Antibody mutations at a helical site on a DUF2551 domain-containing protein

A lysine near the end of a helix is the most distinctive residue of this site on the target, a DUF2551 domain-containing protein. Hydrophobic side chains and further lysines surround it. The binder is an antibody Fv, numbered sequentially along each chain.

Target sequence: MGSIRSKIKSRVEKFIEVDSTGYRRAILCIFIKVKKATIDELHEMLGKKYNVSRNTVASMVGYIHSKLGILRSHKESYKTPMVYTLREEYLDLLMKVVNTPPESSNDAIA

Starting Fv: VH: EVQLVQSGAEVKKPGSSVKVSCKASGYTFTGDLIHWVRQAPGQGLEWIGYIFGSTGMAKYAQKFQGRVTLTSDKSTSTAYMELSSLRSEDTAVYYCARSEVLDEYLDVWGQGTTVTVSS VL: DIQMTQSPSSLSASVGDRVTITCRASEHIYNFLSWYQQKPGKVPKLLIYNANSLHEGVPSRFSGSGSGTDFTLTISSLQPEDVATYYCQHNNVIELTFGQGTRLEIK

A model of the two together, with the target as the first chain:
Amino acid sequence: MGSIRSKIKSRVEKFIEVDSTGYRRAILCIFIKVKKATIDELHEMLGKKYNVSRNTVASMVGYIHSKLGILRSHKESYKTPMVYTLREEYLDLLMKVVNTPPESSNDAIA
Amino acid sequence: EVQLVQSGAEVKKPGSSVKVSCKASGYTFTGDLIHWVRQAPGQGLEWIGYIFGSTGMAKYAQKFQGRVTLTSDKSTSTAYMELSSLRSEDTAVYYCARSEVLDEYLDVWGQGTTVTVSS
Amino acid sequence: DIQMTQSPSSLSASVGDRVTITCRASEHIYNFLSWYQQKPGKVPKLLIYNANSLHEGVPSRFSGSGSGTDFTLTISSLQPEDVATYYCQHNNVIELTFGQGTRLEIK
């Protein structure tokens, strides 16, 4: 049981370790702060700081949902957008991981 | 420009409740956090919590959990803080302040609302 | 929760002096630290964010440094209008905590 939480922590750490643009960490920070959002809401909030396409945001949220396993998804009706909600049990884990700065000394391969 | 205008001073008796409003004007209410901070006479700044104006999701400092309720009205761009079971030590100036969701420094402050709790 | 401890609690200095105020976090907070100035009877005003970034309109005599747990606000040449209480504040994504404040006076 502790190994499942450890595995999720490792997945999240790897997810943001290679985050050269800062988008991945920023999406996790938004979920920690606001708990739930649609793709359009995430795109709007990220767009205040980054030049990121809606498709890129949707791709990253899909990954966070399916591979990291830290979100729930829900539609209010078939006509409304999907709402993604942070699973509350991972809040403390995520706060620790996102408060660790990404590795800054990655020498770029030209 | 974002401006935050708060409701006027309040005098309250112990055990009652107070509701302070904070109206945002000029720009976007929906992309920001509205934080609440208080300052007792001669004391420092104390963070109470924040609310996300778009969805009404709120987070509270542990000390205030259970006594504070933060709400918002998106149609009027107004945030509210309600503090219940007032005590004399709740006498303070209550500020609202704005940050962006990703940049959590408080760059716009309301003028403050003095709440006095006296028997 | 993370505690923020400022030093000194108060100080008195002369115009032209170099003034330093420190802030210590009980846990590693990277560069997630801001400094605020509150003049008597006024609302707080942001000076520095992200440890060392000067907010727009703040005089260049103000600077911030540090990372991790130890942070410093420096006024390179104290001016009469700098009489205020200074607060540090950390933000760890979901919560904010202020230091207890440092009261600065001109002697």

That lysine, target K33, meets heavy-chain Y50, V101 and E104 and light-chain V93 in the starting design. Heavy-chain D32 and D103 form salt bridges with target K48 and K49, respectively. Every structure and every gain, loss or tie described here is a computational estimate, not a measurement. Each variant is compared with its parent, the best design up to that point.

Heavy-chain Y50→F, in CDR-H2, leaves predicted binding about unchanged. The tyrosine lies against target K33 and hydrogen-bonds to its backbone. Phenylalanine lacks the hydroxyl and only grazes K33, and heavy-chain V101 also stops packing there. The hydrogen bond appears dispensable, but with no gain the parent stays.

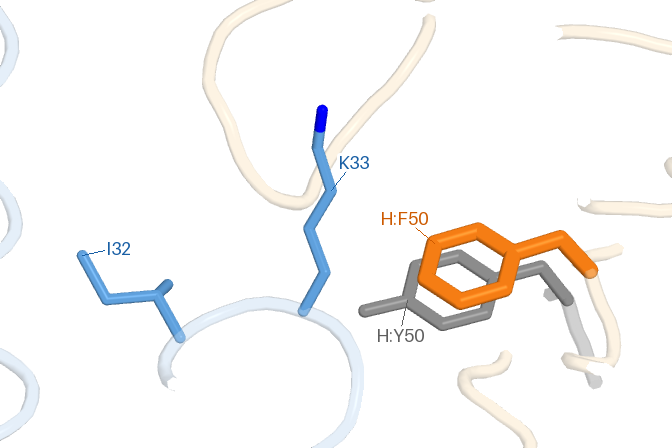
Heavy-chain Y50→F beside target I32 and K33, with the old side chain gray, the new one orange and target residues blue. In every panel, a dashed line is a polar contact in that particular model; the discussion ignores those that don't recur across predictions.

Heavy-chain Y50→W is predicted to be harmless. Tryptophan packs against target K33 without the tyrosine's hydrogen bond. Heavy-chain L33 and the light-chain V93 backbone also engage K33, while heavy-chain G31 and V101 lose contact with target K48 and I30, respectively. A larger ring seems to fit, though it is not adopted.

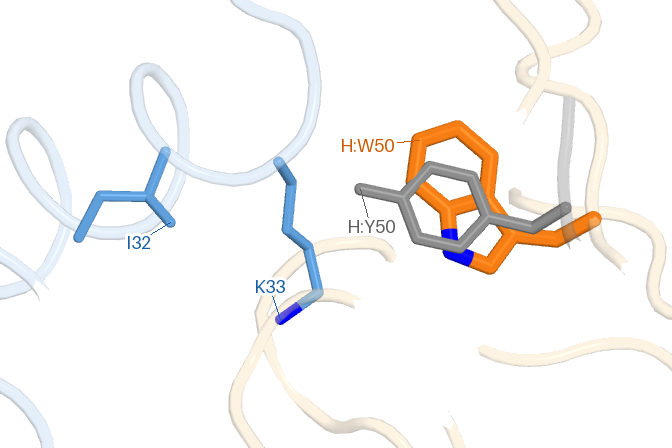
Heavy-chain Y50→W with target I32 and K33.

With heavy-chain F52→N, computed binding goes down. The CDR-H2 phenylalanine rests on target V34 and M45, a nonpolar surface that a small polar amide would probably cover poorly. The variant has no reliable modelled pose, so this explanation rests on the parent's contacts.

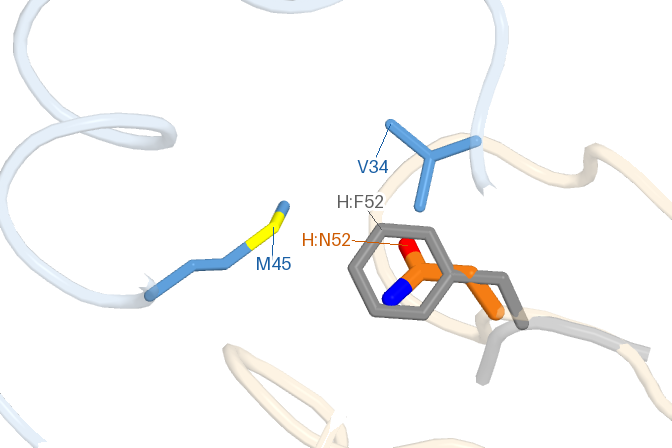
Heavy-chain F52→N with target V34 and M45.

Light-chain V93→K is predicted to be harmful. This CDR-L3 valine nestles among target C29, I32, K33 and V98. The variant's placement is uncertain, but lysine would bring a long, charged side chain into a mostly hydrophobic space beside another positive charge.

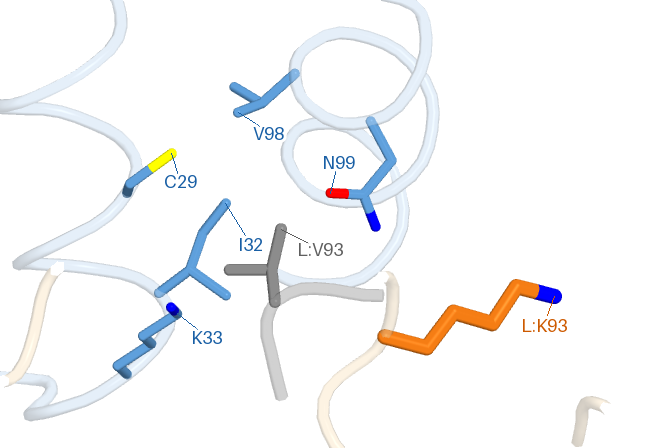
Light-chain V93→K with target C29, I32, K33, V98 and N99.

Predicted binding is sharply reduced by heavy-chain Y50→E, and no dependable pose emerges. Although glutamate might be expected to pair with target K33, it removes the ring that lies against that lysine. The tolerance of phenylalanine and tryptophan suggests that a broad, largely nonpolar surface matters more here than opposite charge.

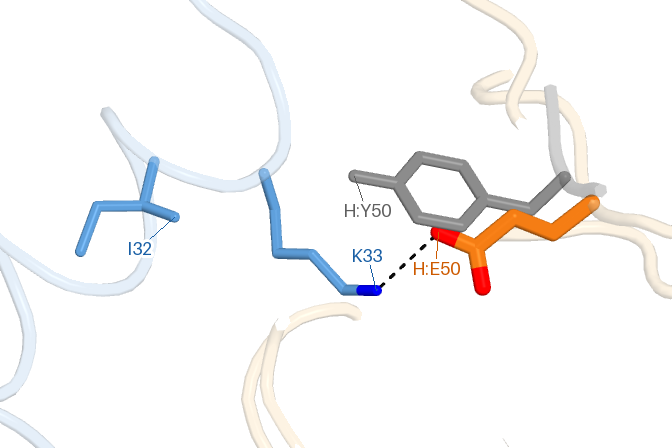
Heavy-chain Y50→E with target I32 and K33.

Heavy-chain M57→V, in CDR-H2, scores above the parent in predicted binding. Both side chains pack against target V34 and K35, so the contacts do not explain the gain. The shorter, less flexible valine may simply fit this spot more closely. This variant becomes the parent.

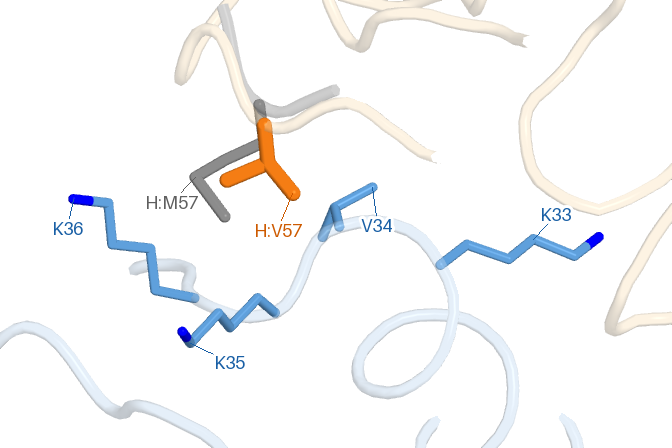
Heavy-chain M57→V with target K33, V34, K35 and K36.

Computed binding falls steeply with heavy-chain V101→W. In the starting structure this CDR-H3 valine sits among target I30, K33, V34 and M45, with its backbone hydrogen-bonded to K33. The variant cannot be placed with confidence; the indole is probably too large for the space.

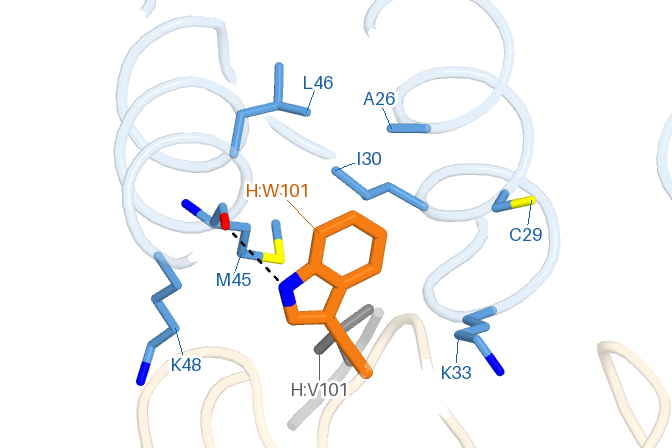
Heavy-chain V101→W with target residues including I30, K33 and M45.

Heavy-chain G53→P is predicted to be helpful. Neither residue makes lasting contact with the target, and heavy-chain F52 and light-chain Y30 lose their packing on target M45 and T100, respectively. The contacts therefore offer no explanation, although proline may stiffen CDR-H2 in a useful shape. The mutation is carried forward with heavy-chain V57.

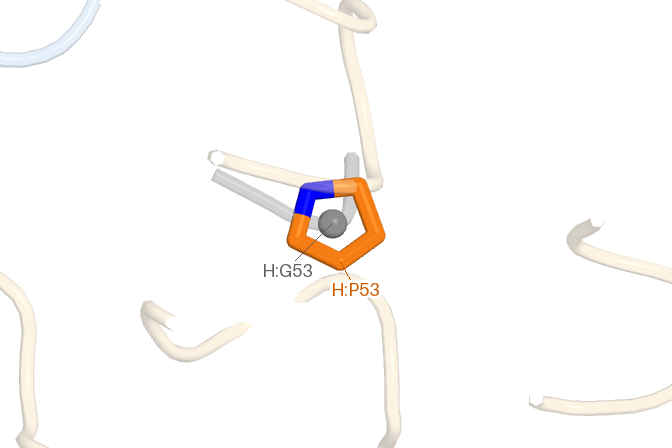
Heavy-chain G53→P, with no target residue close enough to be drawn.

Heavy-chain L102→W scores far below the parent in predicted binding and yields no trustworthy pose. In the starting structure the CDR-H3 leucine reaches between two helices to target A26, I30, L46 and K49. A wide, rigid ring plausibly cannot enter that groove, despite being hydrophobic.

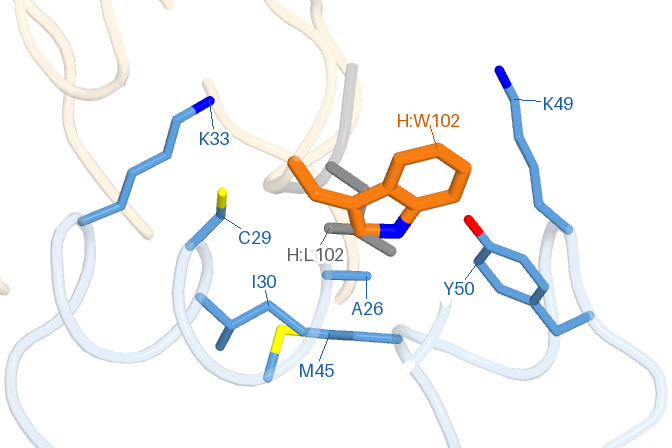
Heavy-chain L102→W with target residues including A26, I30 and K49.

Light-chain V93→W is predicted to be very harmful. In this parent the valine touches target C29, I32, K33 and M95. Tryptophan keeps C29, I32 and K33 but exchanges M95 for V98 and N99. Heavy-chain F52 regains target M45, while heavy-chain L102 loses target L46 and light-chain I94 loses target I32. The added bulk may be pushing neighbors out of position.

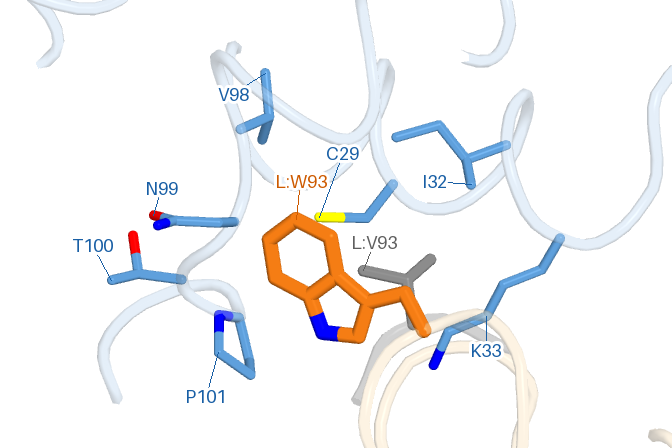
Light-chain V93→W with target residues including C29, I32, K33, V98 and N99.

With light-chain V93→M, computed binding goes down markedly. Methionine retains target C29, I32 and K33 and trades M95 for V98, while heavy-chain Y50 stops packing on K33. These shifts are modest for so large a loss. Taken with lysine and tryptophan, the result suggests that this position needs a compact side chain, and that hydrophobicity alone is insufficient.

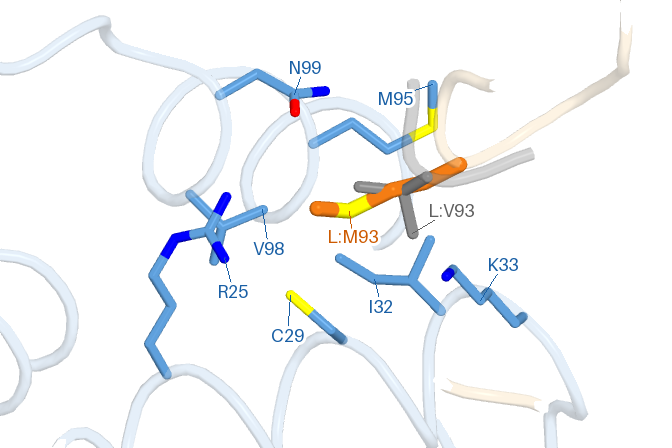
Light-chain V93→M with target residues including C29, I32, K33, M95 and V98.

Heavy-chain V57→I greatly reduces predicted binding. Isoleucine contacts target V34 and K35 just as valine does, and heavy-chain F52 recovers target M45, so the contacts do not account for the drop. Since valine also outperforms methionine, the position may have a tight size limit.

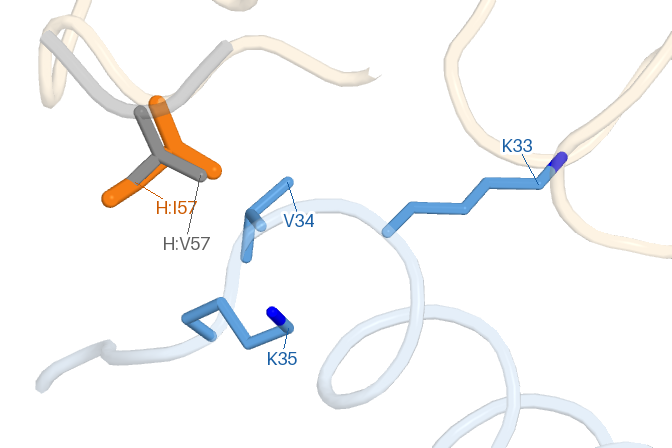
Heavy-chain V57→I with target K33, V34 and K35.

Predicted binding is improved by heavy-chain S99→Q, at the base of CDR-H3. Serine has no persistent target contact, and glutamine only brushes target K33. Elsewhere, heavy-chain L102 gains target Y50, light-chain Y30 gains target T100, and light-chain I94 gains target L91. Heavy-chain V101 and L102 give up target I30 and A26, respectively, and heavy-chain D103 loses its salt bridge to target K49. The benefit is probably indirect, through a reseating of the loops. The variant becomes the parent.

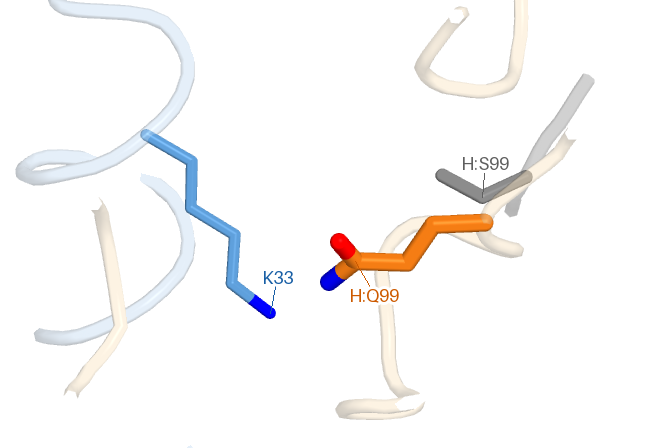
Heavy-chain S99→Q with target K33.

Heavy-chain V101→R sends computed binding far down. Arginine hydrogen-bonds to the backbone of target E44, giving up the valine's packing on target M45 and backbone hydrogen bond to K33. Heavy-chain T55 loses target V34 and K36, and heavy-chain L102 loses target L46. Gains elsewhere, including the restored salt bridge from heavy-chain D103 to target K49, do not compensate. Like tryptophan, arginine appears too large here.

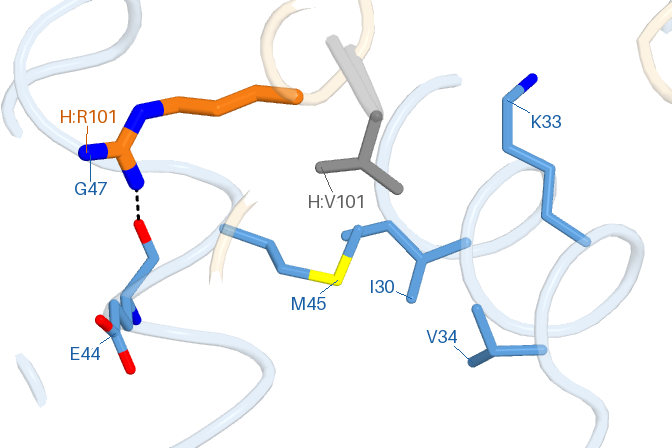
Heavy-chain V101→R with target residues including K33, E44 and M45.

Heavy-chain Y50→H scores below the parent in predicted binding. Histidine loses the hydrogen bond to the target K33 backbone and scarcely reaches that residue, though the heavy-chain G31 backbone regains its bond to target K48. Phenylalanine makes similarly faint contact without penalty in an earlier parent, so histidine's smaller, more polar ring may be the cause.

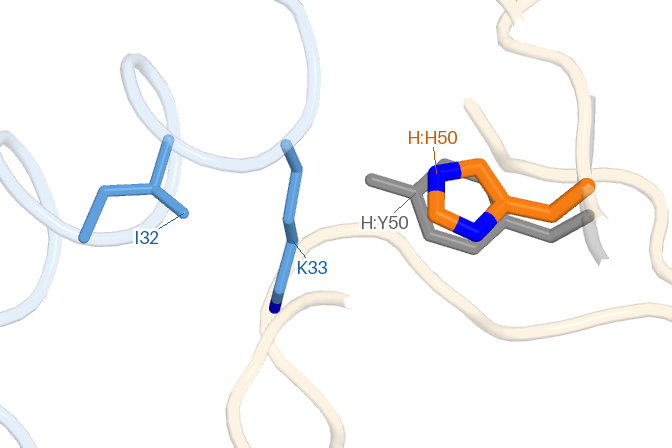
Heavy-chain Y50→H with target I32 and K33.

Light-chain I94→L, in CDR-L3, is predicted to be harmless. Leucine keeps the packing on target I32 and M95 but loses L91, and the heavy-chain G31 backbone bonds to target K48. This hydrophobic patch seems to accept either isomer, and the parent is retained.

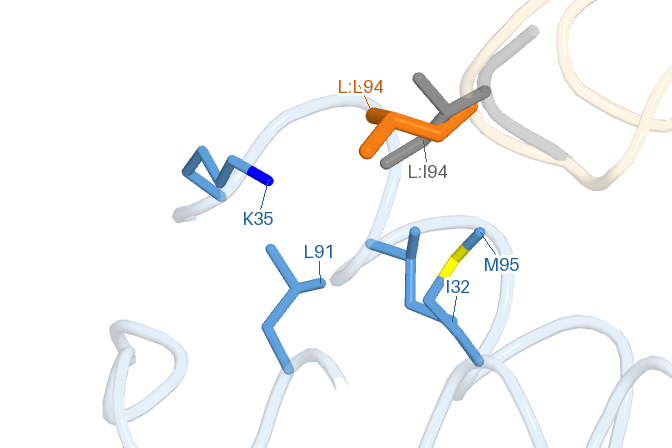
Light-chain I94→L with target I32, K35, L91 and M95.

Predicted binding is essentially unchanged by heavy-chain D32→N, in CDR-H1. The salt bridge to target K48 gives way to a glancing contact, and light-chain I94 loses target L91. The charge pair seems to add little, perhaps because water competes for both partners. The parent again stays.

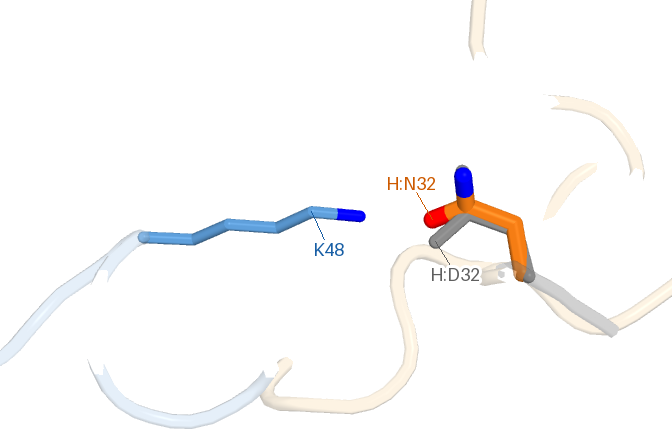
Heavy-chain D32→N with target K48.

The best design carries heavy-chain G53→P + M57→V + S99→Q and the original light chain. Its predicted binding is far above that of the starting design, and its interface is modelled with confidence.

Final Fv: VH: EVQLVQSGAEVKKPGSSVKVSCKASGYTFTGDLIHWVRQAPGQGLEWIGYIFPSTGVAKYAQKFQGRVTLTSDKSTSTAYMELSSLRSEDTAVYYCARQEVLDEYLDVWGQGTTVTVSS VL: DIQMTQSPSSLSASVGDRVTITCRASEHIYNFLSWYQQKPGKVPKLLIYNANSLHEGVPSRFSGSGSGTDFTLTISSLQPEDVATYYCQHNNVIELTFGQGTRLEIK

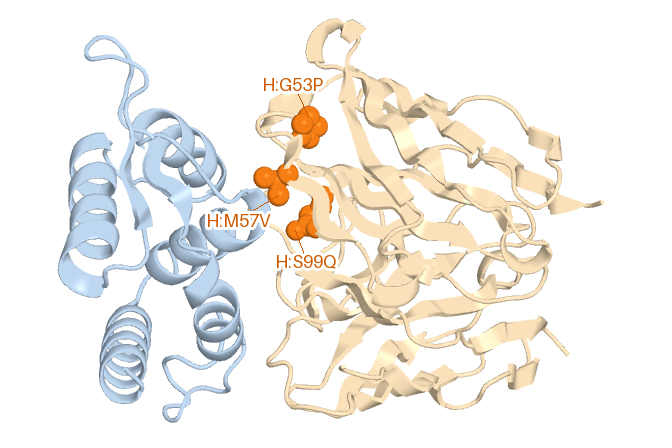
The final complex, with the target pale blue, the binder pale orange and the side chains that differ from the start as orange spheres.

The predictions favor a binder that surrounds target K33 and fits closely against the nonpolar surface around it. Heavy-chain E104 supplies a salt bridge to K33, and the backbones of heavy-chain V101 and D103 supply hydrogen bonds. Heavy-chain position 50 suits tyrosine, phenylalanine or tryptophan, and heavy-chain F52 provides nonpolar cover for target V34 and M45. Valine is the preferred residue among those tried at heavy-chain 57 and 101 and light-chain 93, while heavy-chain L102 fills the groove by target I30 and L46. Light-chain 94 accepts isoleucine or leucine against target I32 and M95. Heavy-chain P53 and Q99 are also favored, probably for their effects on loop shape.

The main computed penalties come from enlarging the close-fitting aliphatic residues, even from valine to isoleucine at heavy-chain 57, and from replacing the rings at heavy-chain 50 and 52 with smaller polar or charged groups. Despite the site's many lysines, the predictions favor close nonpolar fit over charge pairing at heavy-chain 50, and they tolerate losing the salt bridge to target K48.